# Shaping a nanobody against a T9SS sorting domain protein

The target is a T9SS type A sorting domain-containing protein from Barnesiella intestinihominis, possibly just one domain of it.

Target sequence: MRIYPTTVSGELFVCGAESPIYICNLAGHIVSIIDTTEEITVVDMSRLVAGVYLVRTGDKVVRLVKL

Starting nanobody sequence: QVQLVESGGGLVQAGDSLRLSCAASGRTPKIYSDGWFRQALGKEREFVAVILGRSGSTYYTDSVKGRFTISRDNAKNTVYLQMNSLKPEDTAVYYCARAPYRGGQVIPDADYFDYWGQGTQVTVSS

The two are predicted to dock like this:
Amino acid sequence: MRIYPTTVSGELFVCGAESPIYICNLAGHIVSIIDTTEEITVVDMSRLVAGVYLVRTGDKVVRLVKL
Amino acid sequence: QVQLVESGGGLVQAGDSLRLSCAASGRTPKIYSDGWFRQALGKEREFVAVILGRSGSTYYTDSVKGRFTISRDNAKNTVYLQMNSLKPEDTAVYYCARAPYRGGQVIPDADYFDYWGQGTQVTVSS
Repeated sequence: MRIYPTTVSGELFVCGAESPIYICNLAGHIVSIIDTTEEITVVDMSRLVAGVYLVRTGDKVVRLVKL
Repeated sequence: QVQLVESGGGLVQAGDSLRLSCAASGRTPKIYSDGWFRQALGKEREFVAVILGRSGSTYYTDSVKGRFTISRDNAKNTVYLQMNSLKPEDTAVYYCARAPYRGGQVIPDADYFDYWGQGTQVTVSS
């Protein structure tokens, strides 16, 4: 799994992820769930407050920063 | 253009089960994600469960996990919420809701669902 950018304001691109993809805040709350079969998934991050988030898929976790 | 109608609510005792139904009109359900929200008296509407349109994967709020099951019958265009081991804190008006298709992205927040039923009351007495 690869995500970009890892510092994001608008759109996050997620490549090679298992579905579903969960975006969690540091308090452990799921703030978005993405169900896709596409190799590259576009995730709208524009409505999230600035902060650190975790992208969870399968047994993998990647950290990102929302500006 | 979509109408959602809930049914199956009622008054039950703690520990009982209920099954809610949400009949949808005007489209096929396999593209859209559908969910259940609830609103207790004096509180804001809160997320309960969602079933994702493509995969059929499910996600639940923590307080109902293991007790509630969301499912879908595509032939009947109906989404269900099976509620087991009901507790007085489950007392609320339950709403069926549909998220717009946004590349498979669902936000488990009432502000991100476009279509709503009128609600069905569930009351759980101790």

Residues are numbered sequentially along each chain, without an antibody scheme. Every structure and outcome here was computed, and none was measured.

The site centred on the target's Ile30 to Asp35 stretch, with Val43, Asp44 and Arg47 alongside. The binder's CDR3 paired backbone to backbone with it, Gly104 to target Asp35 and Val106 to target Ile33, while its Gln105 hydrogen-bonded to target Ser32 and Asp44. From CDR2, Leu52 and Ser55 met target Asp35, and Tyr59 covered target Ile30 and Ile33.

Each trial mutated the baseline, the best binder so far.

## 1. Arg102 to Leu, Pro108 to Leu

These CDR3 mutations raised predicted affinity, and both entered the baseline. Pro108 had only grazed the target. Leu108 packed against target Ile30, Val31 and Ile33 and formed a backbone hydrogen bond with Val31, plausibly using the amide hydrogen that proline lacks. Leu102 made no lasting contact but removed a positive charge near target Arg47.

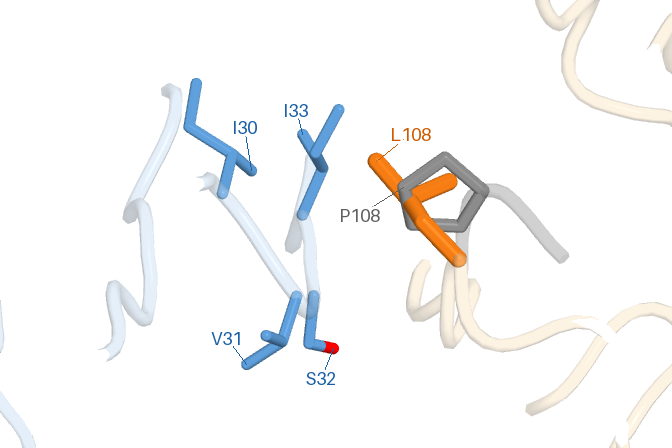
Pro108 to Leu beside target Ile30 to Ile33, with the old side chain gray, the new one orange and target residues blue. Each close-up shows one of several predicted models, with close polar atoms joined by dashes; the discussion ignores those that don't recur across predictions.

## 2. Ser57 to Leu, Leu108 to Asn

What followed for predicted binding was severe impairment, with no reliable docking. Ser57 had hydrogen-bonded to target Asp35, and Leu108 had covered a hydrophobic patch that polar asparagine probably suited poorly.

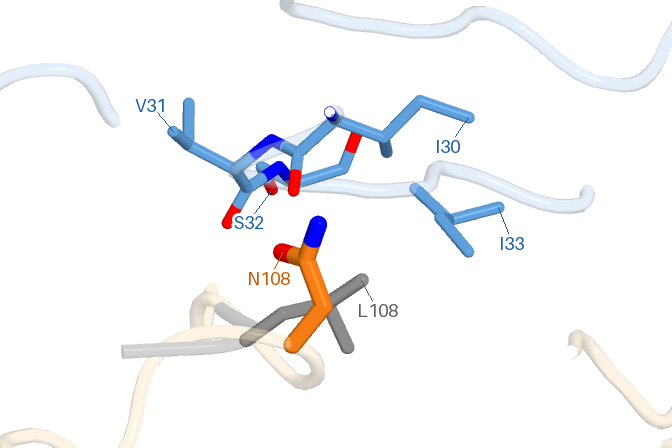
Leu108 to Asn, overlaid on the earlier design's pose, near target Ile30 to Ile33.

## 3. Tyr59 to Lys, Ile107 to Leu

The computed verdict was detrimental. Lys59 touched target Ile30 and Ile33 but gave up tyrosine's contacts with Pro20 and Tyr22, and its charge may have suited this nonpolar surface badly. Leu107, like isoleucine, lay against target Arg47.

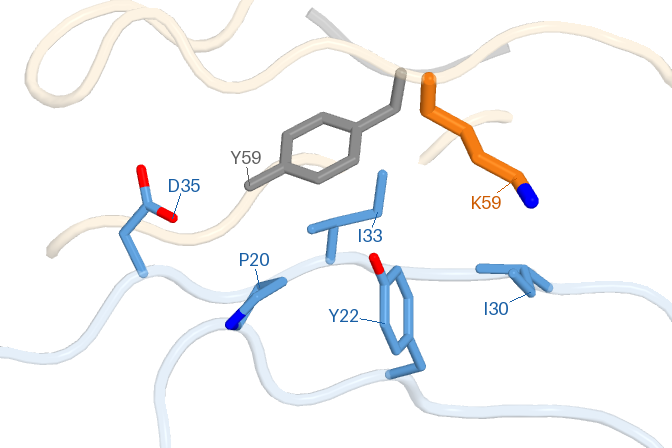
Tyr59 to Lys near target Pro20, Tyr22, Ile30 and Ile33.

## 4. Tyr59 to Ser, Ile107 to Trp

Under this variant, the modelled interaction was essentially unaffected, so the baseline stood. Ser59 surrendered most of tyrosine's packing, while Trp107 spread beyond target Arg47 to Ser32, Asp44 and Leu48. A gain may have offset a loss.

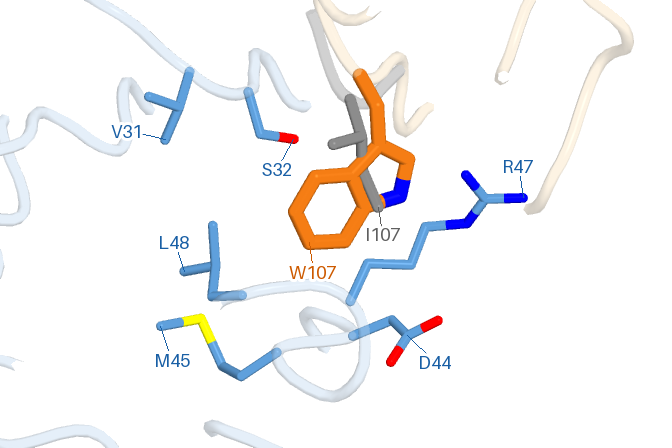
Ile107 to Trp near target Ser32, Asp44, Arg47 and Leu48.

## 5. Ser57 to Leu, Ala99 to Ile

The predicted binding outlook was positive, and both mutations were kept. Leu57 traded serine's hydrogen bond to target Asp35 for nonpolar packing on Pro20, while the binder's Tyr59 moved from target Pro20 to Ile30. Position 99 had no steady target contact either way. Leucine's acceptability here pointed to Asn108 as the likelier problem in trial 2.

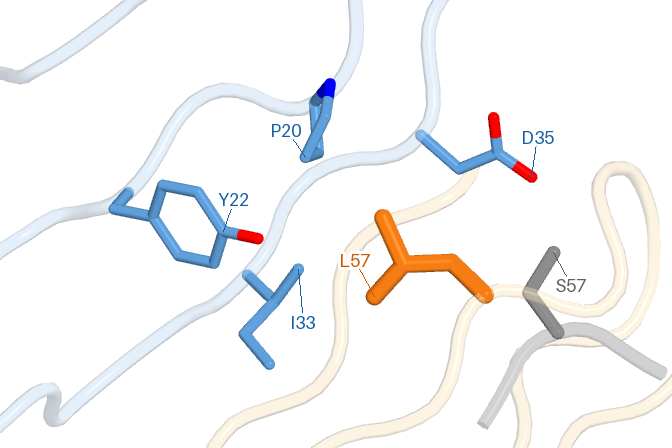
Ser57 to Leu near target Pro20 and Asp35.

## 6. Leu52 to Tyr, Ile107 to Leu

This pair sharply lowered predicted affinity. Tyr52 kept leucine's contacts with target Ile33 and Asp35 and added a hydrogen bond to the Ile33 backbone, while Leu107 stayed on target Arg47. Elsewhere, the binder's Leu57 left target Pro20 and its Val106 stopped packing on Ile33, but the contacts did not clearly explain so large a drop.

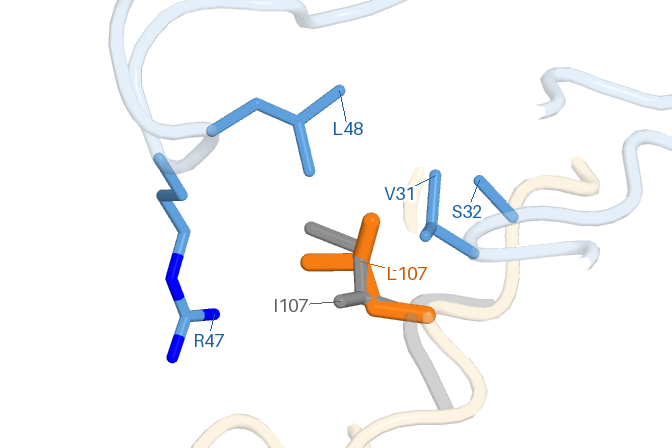
Ile107 to Leu near target Arg47 and Leu48.

## 7. Arg54 to Tyr, Leu108 to Asp

The predicted consequence was major impairment, and no convincing complex emerged. Arg54 had made no steady target contact, so suspicion fell on Asp108, which would put a charge against target Ile30, Val31 and Ile33.

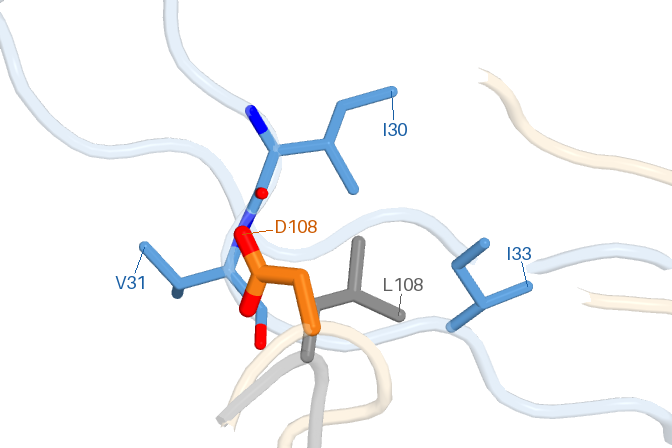
Leu108 to Asp, overlaid on the earlier design's pose, near target Ile30, Val31 and Ile33.

## 8. Tyr59 to Met, Val106 to Gln

The models judged this variant strongly detrimental and could not place it with confidence. Tyr59 had covered target Ile30 and Ile33, and Val106 had bonded to the target's Ser32 and Ile33 through its backbone. Valine favours extended strands, so glutamine may have destabilised that pairing.

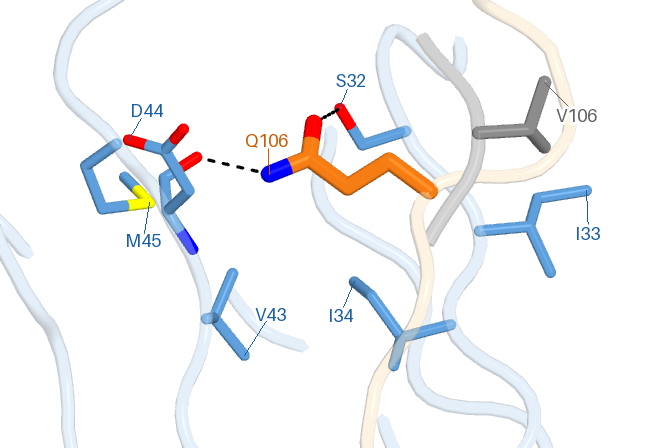
Val106 to Gln near target Ser32, Ile33 and Ile34.

## 9. Leu52 to Phe, Leu102 to Arg

With these mutations, the predicted interaction was favoured, and the variant became the baseline. Phe52 covered target Ile33 and Asp35 as leucine had, perhaps more snugly, and the binder's Arg54 gained a salt bridge to Asp35. Restoring Arg102 put like charge back beside target Arg47, suggesting that its removal had not been the main benefit in trial 1.

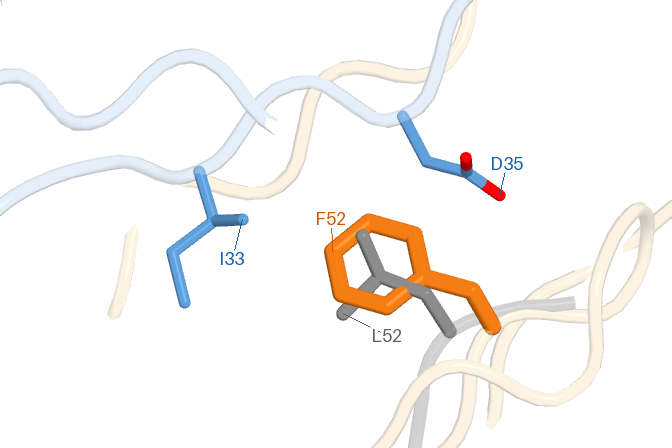
Leu52 to Phe beside target Ile33 and Asp35.

## 10. Phe52 to Glu, Gly104 to Pro

The computed outlook was strongly negative, and the binder shifted position. Pro104 touched target Ile34 and Thr36 but lost glycine's backbone bond to Asp35. Glu52 lost phenylalanine's packing, possibly repelled by the same aspartate. The binder's Arg54, Ser55 and Leu57 also lost contacts, although its Arg102 formed a salt bridge with target Asp44.

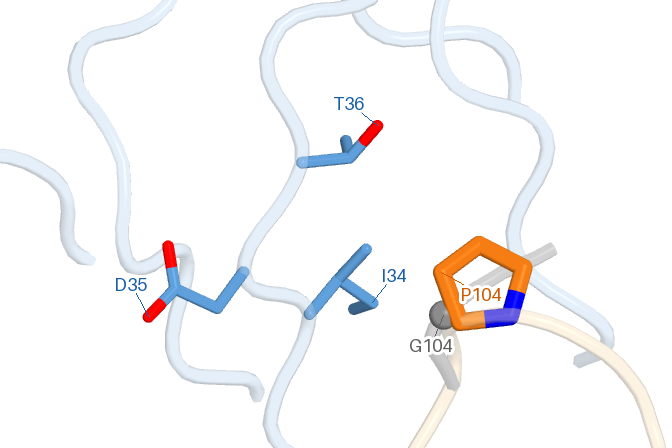
Gly104 to Pro near target Ile34, Asp35 and Thr36.

## 11. Arg102 to Asp, Leu108 to Phe

These changes lowered predicted affinity. Asp102 removed the like charge near target Arg47 but formed no salt bridge. Phe108 kept the backbone bond to target Val31 and extended leucine's packing to Ser32 and Ile33. The contacts alone did not explain the decline.

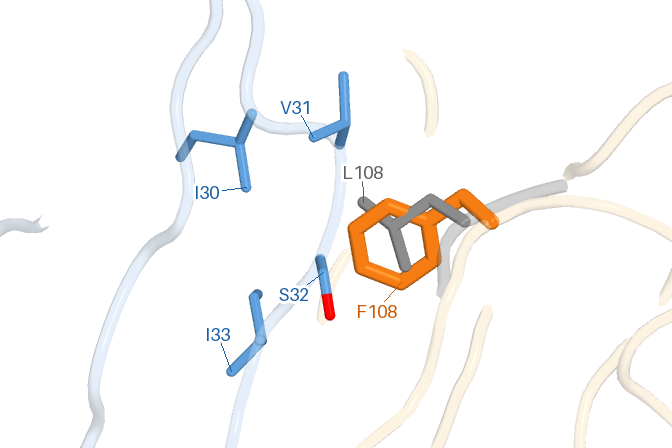
Leu108 to Phe beside target Ile30 to Ile33.

## 12. Arg102 to His, Leu108 to Ala

A large loss of modelled binding followed. His102, unlike arginine, had no steady target neighbour. Ala108 retained the backbone bond to target Val31 but no longer reached Ile30, suggesting that this position needed hydrophobic bulk as well.

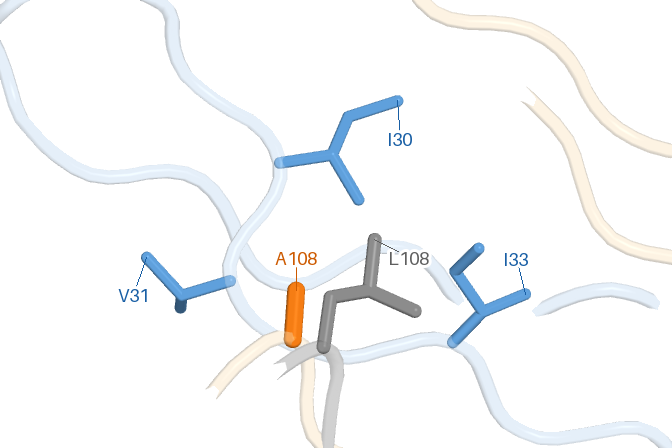
Leu108 to Ala near target Ile30, Val31 and Ile33.

## 13. Arg54 to Ser, Asp111 to Asn

The computed verdict was inconsequential, and neither mutation was kept. Ser54 lost the salt bridge to target Asp35, and Asn111 lost a glancing contact with target Arg47. The bridge therefore seemed dispensable.

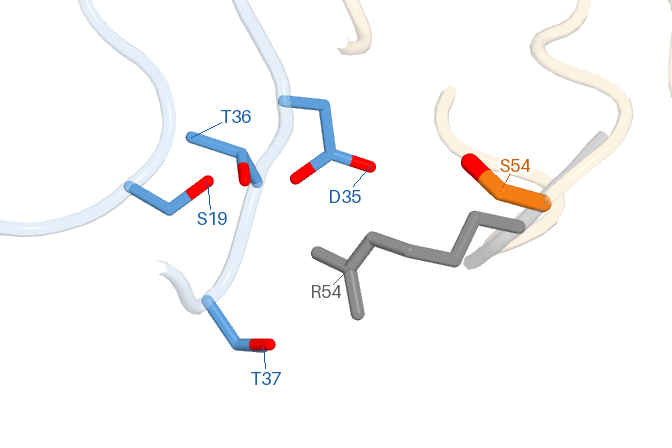
Arg54 to Ser near target Asp35, Thr36 and Thr37.

## 14. Leu108 to Asp, Tyr112 to Ile

Predicted interaction was heavily disfavoured, with no dependable binding arrangement. Aspartate again replaced the leucine covering target Ile30 and Val31, while Ile112 removed the ring resting on target Arg47. The resemblance to trial 7 implicated Asp108.

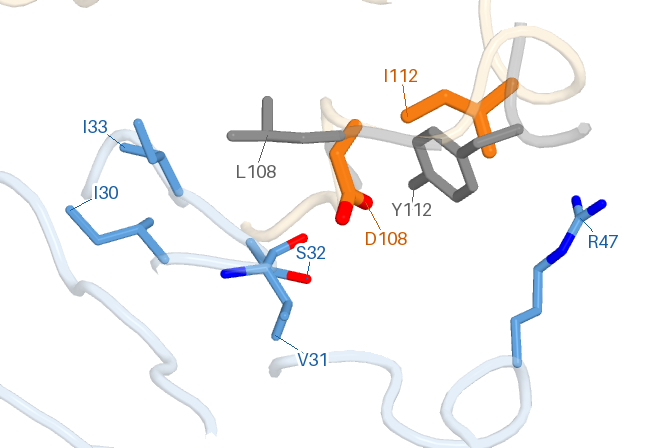
Leu108 to Asp and Tyr112 to Ile near target Ile30 to Ile33 and Arg47.

## 15. Phe52 to Ile, Tyr59 to Leu

The modelled outlook was negative. Ile52 held on to target Ile33 but lost Asp35, as did the binder's Arg54 salt bridge. Leu59 kept tyrosine's partners, target Ile30 and Ile33. Smaller side chains may have filled this surface less well.

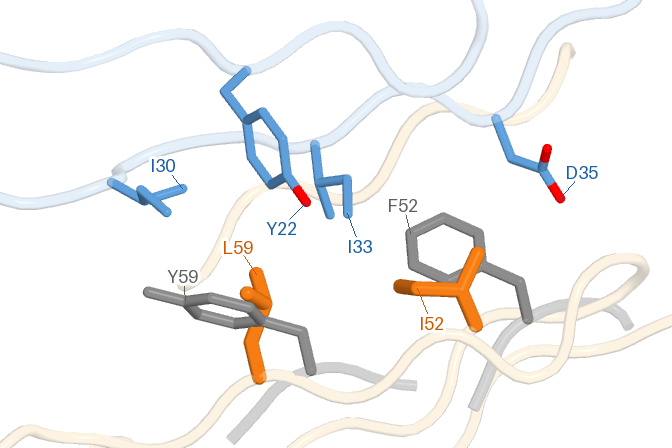
Phe52 to Ile and Tyr59 to Leu near target Ile30, Ile33 and Asp35.

## 16. Tyr59 to Phe, Gln105 to Trp

This combination greatly reduced predicted affinity. Phe59 preserved tyrosine's packing and added target Tyr22. Trp105 still packed on target Ile34, Val43 and Asp44, but exchanged glutamine's hydrogen bonds to Ser32 and the Asp44 backbone for one to the Val42 backbone. The binder's Leu57 and Ile107 also lost packing, making bulky tryptophan the likelier cause.

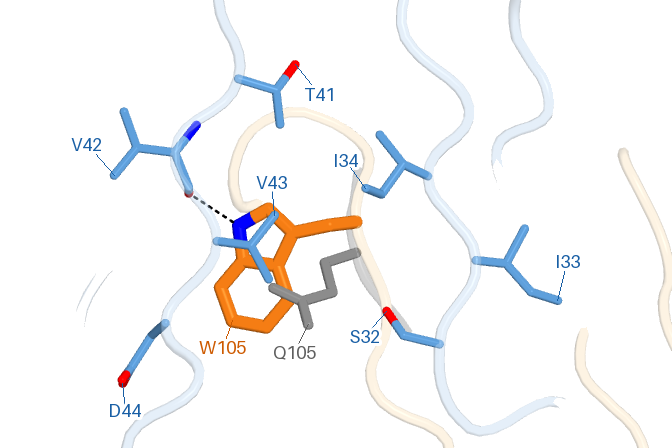
Gln105 to Trp near target Ser32, Ile34, Val42, Val43 and Asp44.

## 17. Leu57 to Gly, Val106 to Leu

The result was a steep fall in expected binding. Gly57 had no side chain to cover target Pro20, and the binder's Tyr59 moved there from target Ile30. Leu106 kept valine's backbone bonds. Lost CDR2 packing or a poorer fit at 106 could have been responsible.

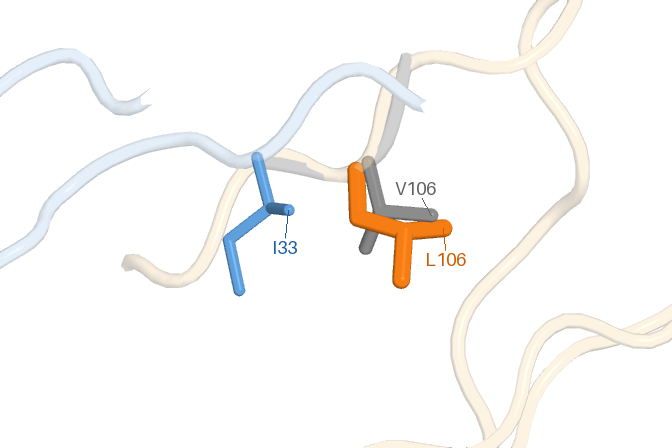
Val106 to Leu beside target Ile33.

## What this target wants from a binder

The best design came from trial 9. It carried Phe52, Leu57, Ile99 and Leu108, had a confidently modelled interface, and was predicted to bind far better than the start.

Final nanobody sequence: QVQLVESGGGLVQAGDSLRLSCAASGRTPKIYSDGWFRQALGKEREFVAVIFGRSGLTYYTDSVKGRFTISRDNAKNTVYLQMNSLKPEDTAVYYCARIPYRGGQVILDADYFDYWGQGTQVTVSS

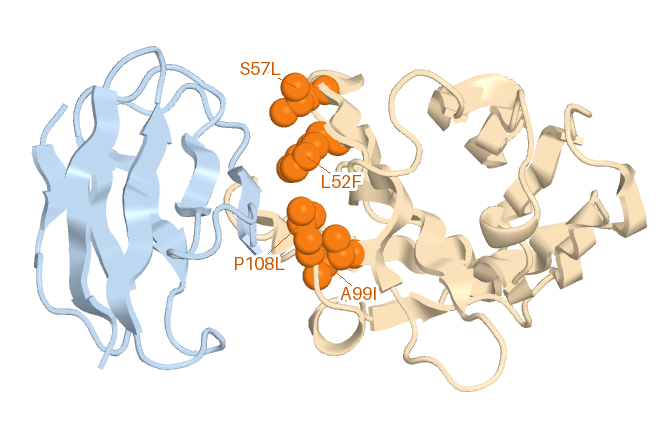
The final complex, with the target pale blue, the binder pale orange and side chains that differ from the start as orange spheres.

Because mutations came in pairs, individual preferences remain inferences. The predictions favour a CDR3 paired with the target's backbone through Gly104, Val106 and Leu108, with Gln105 bridging target Ser32 and Asp44. The clearest preference is at 108, for a medium-sized hydrophobic side chain over target Ile30 and Val31. Binder Ile107 and Tyr112 complete this side by packing on target Arg47.

In CDR2, the predictions favour Phe52 over target Ile33 and Asp35, Ser55 hydrogen-bonding to Asp35, Leu57 on target Pro20, and Tyr59 over target Ile30 and Ile33. Charges at binder positions 54, 102 and 111 appear less important.

They argue against polar, charged or tiny residues at 108, acid at 52, glycine at 57, proline at 104, tryptophan at 105 and replacing Val106.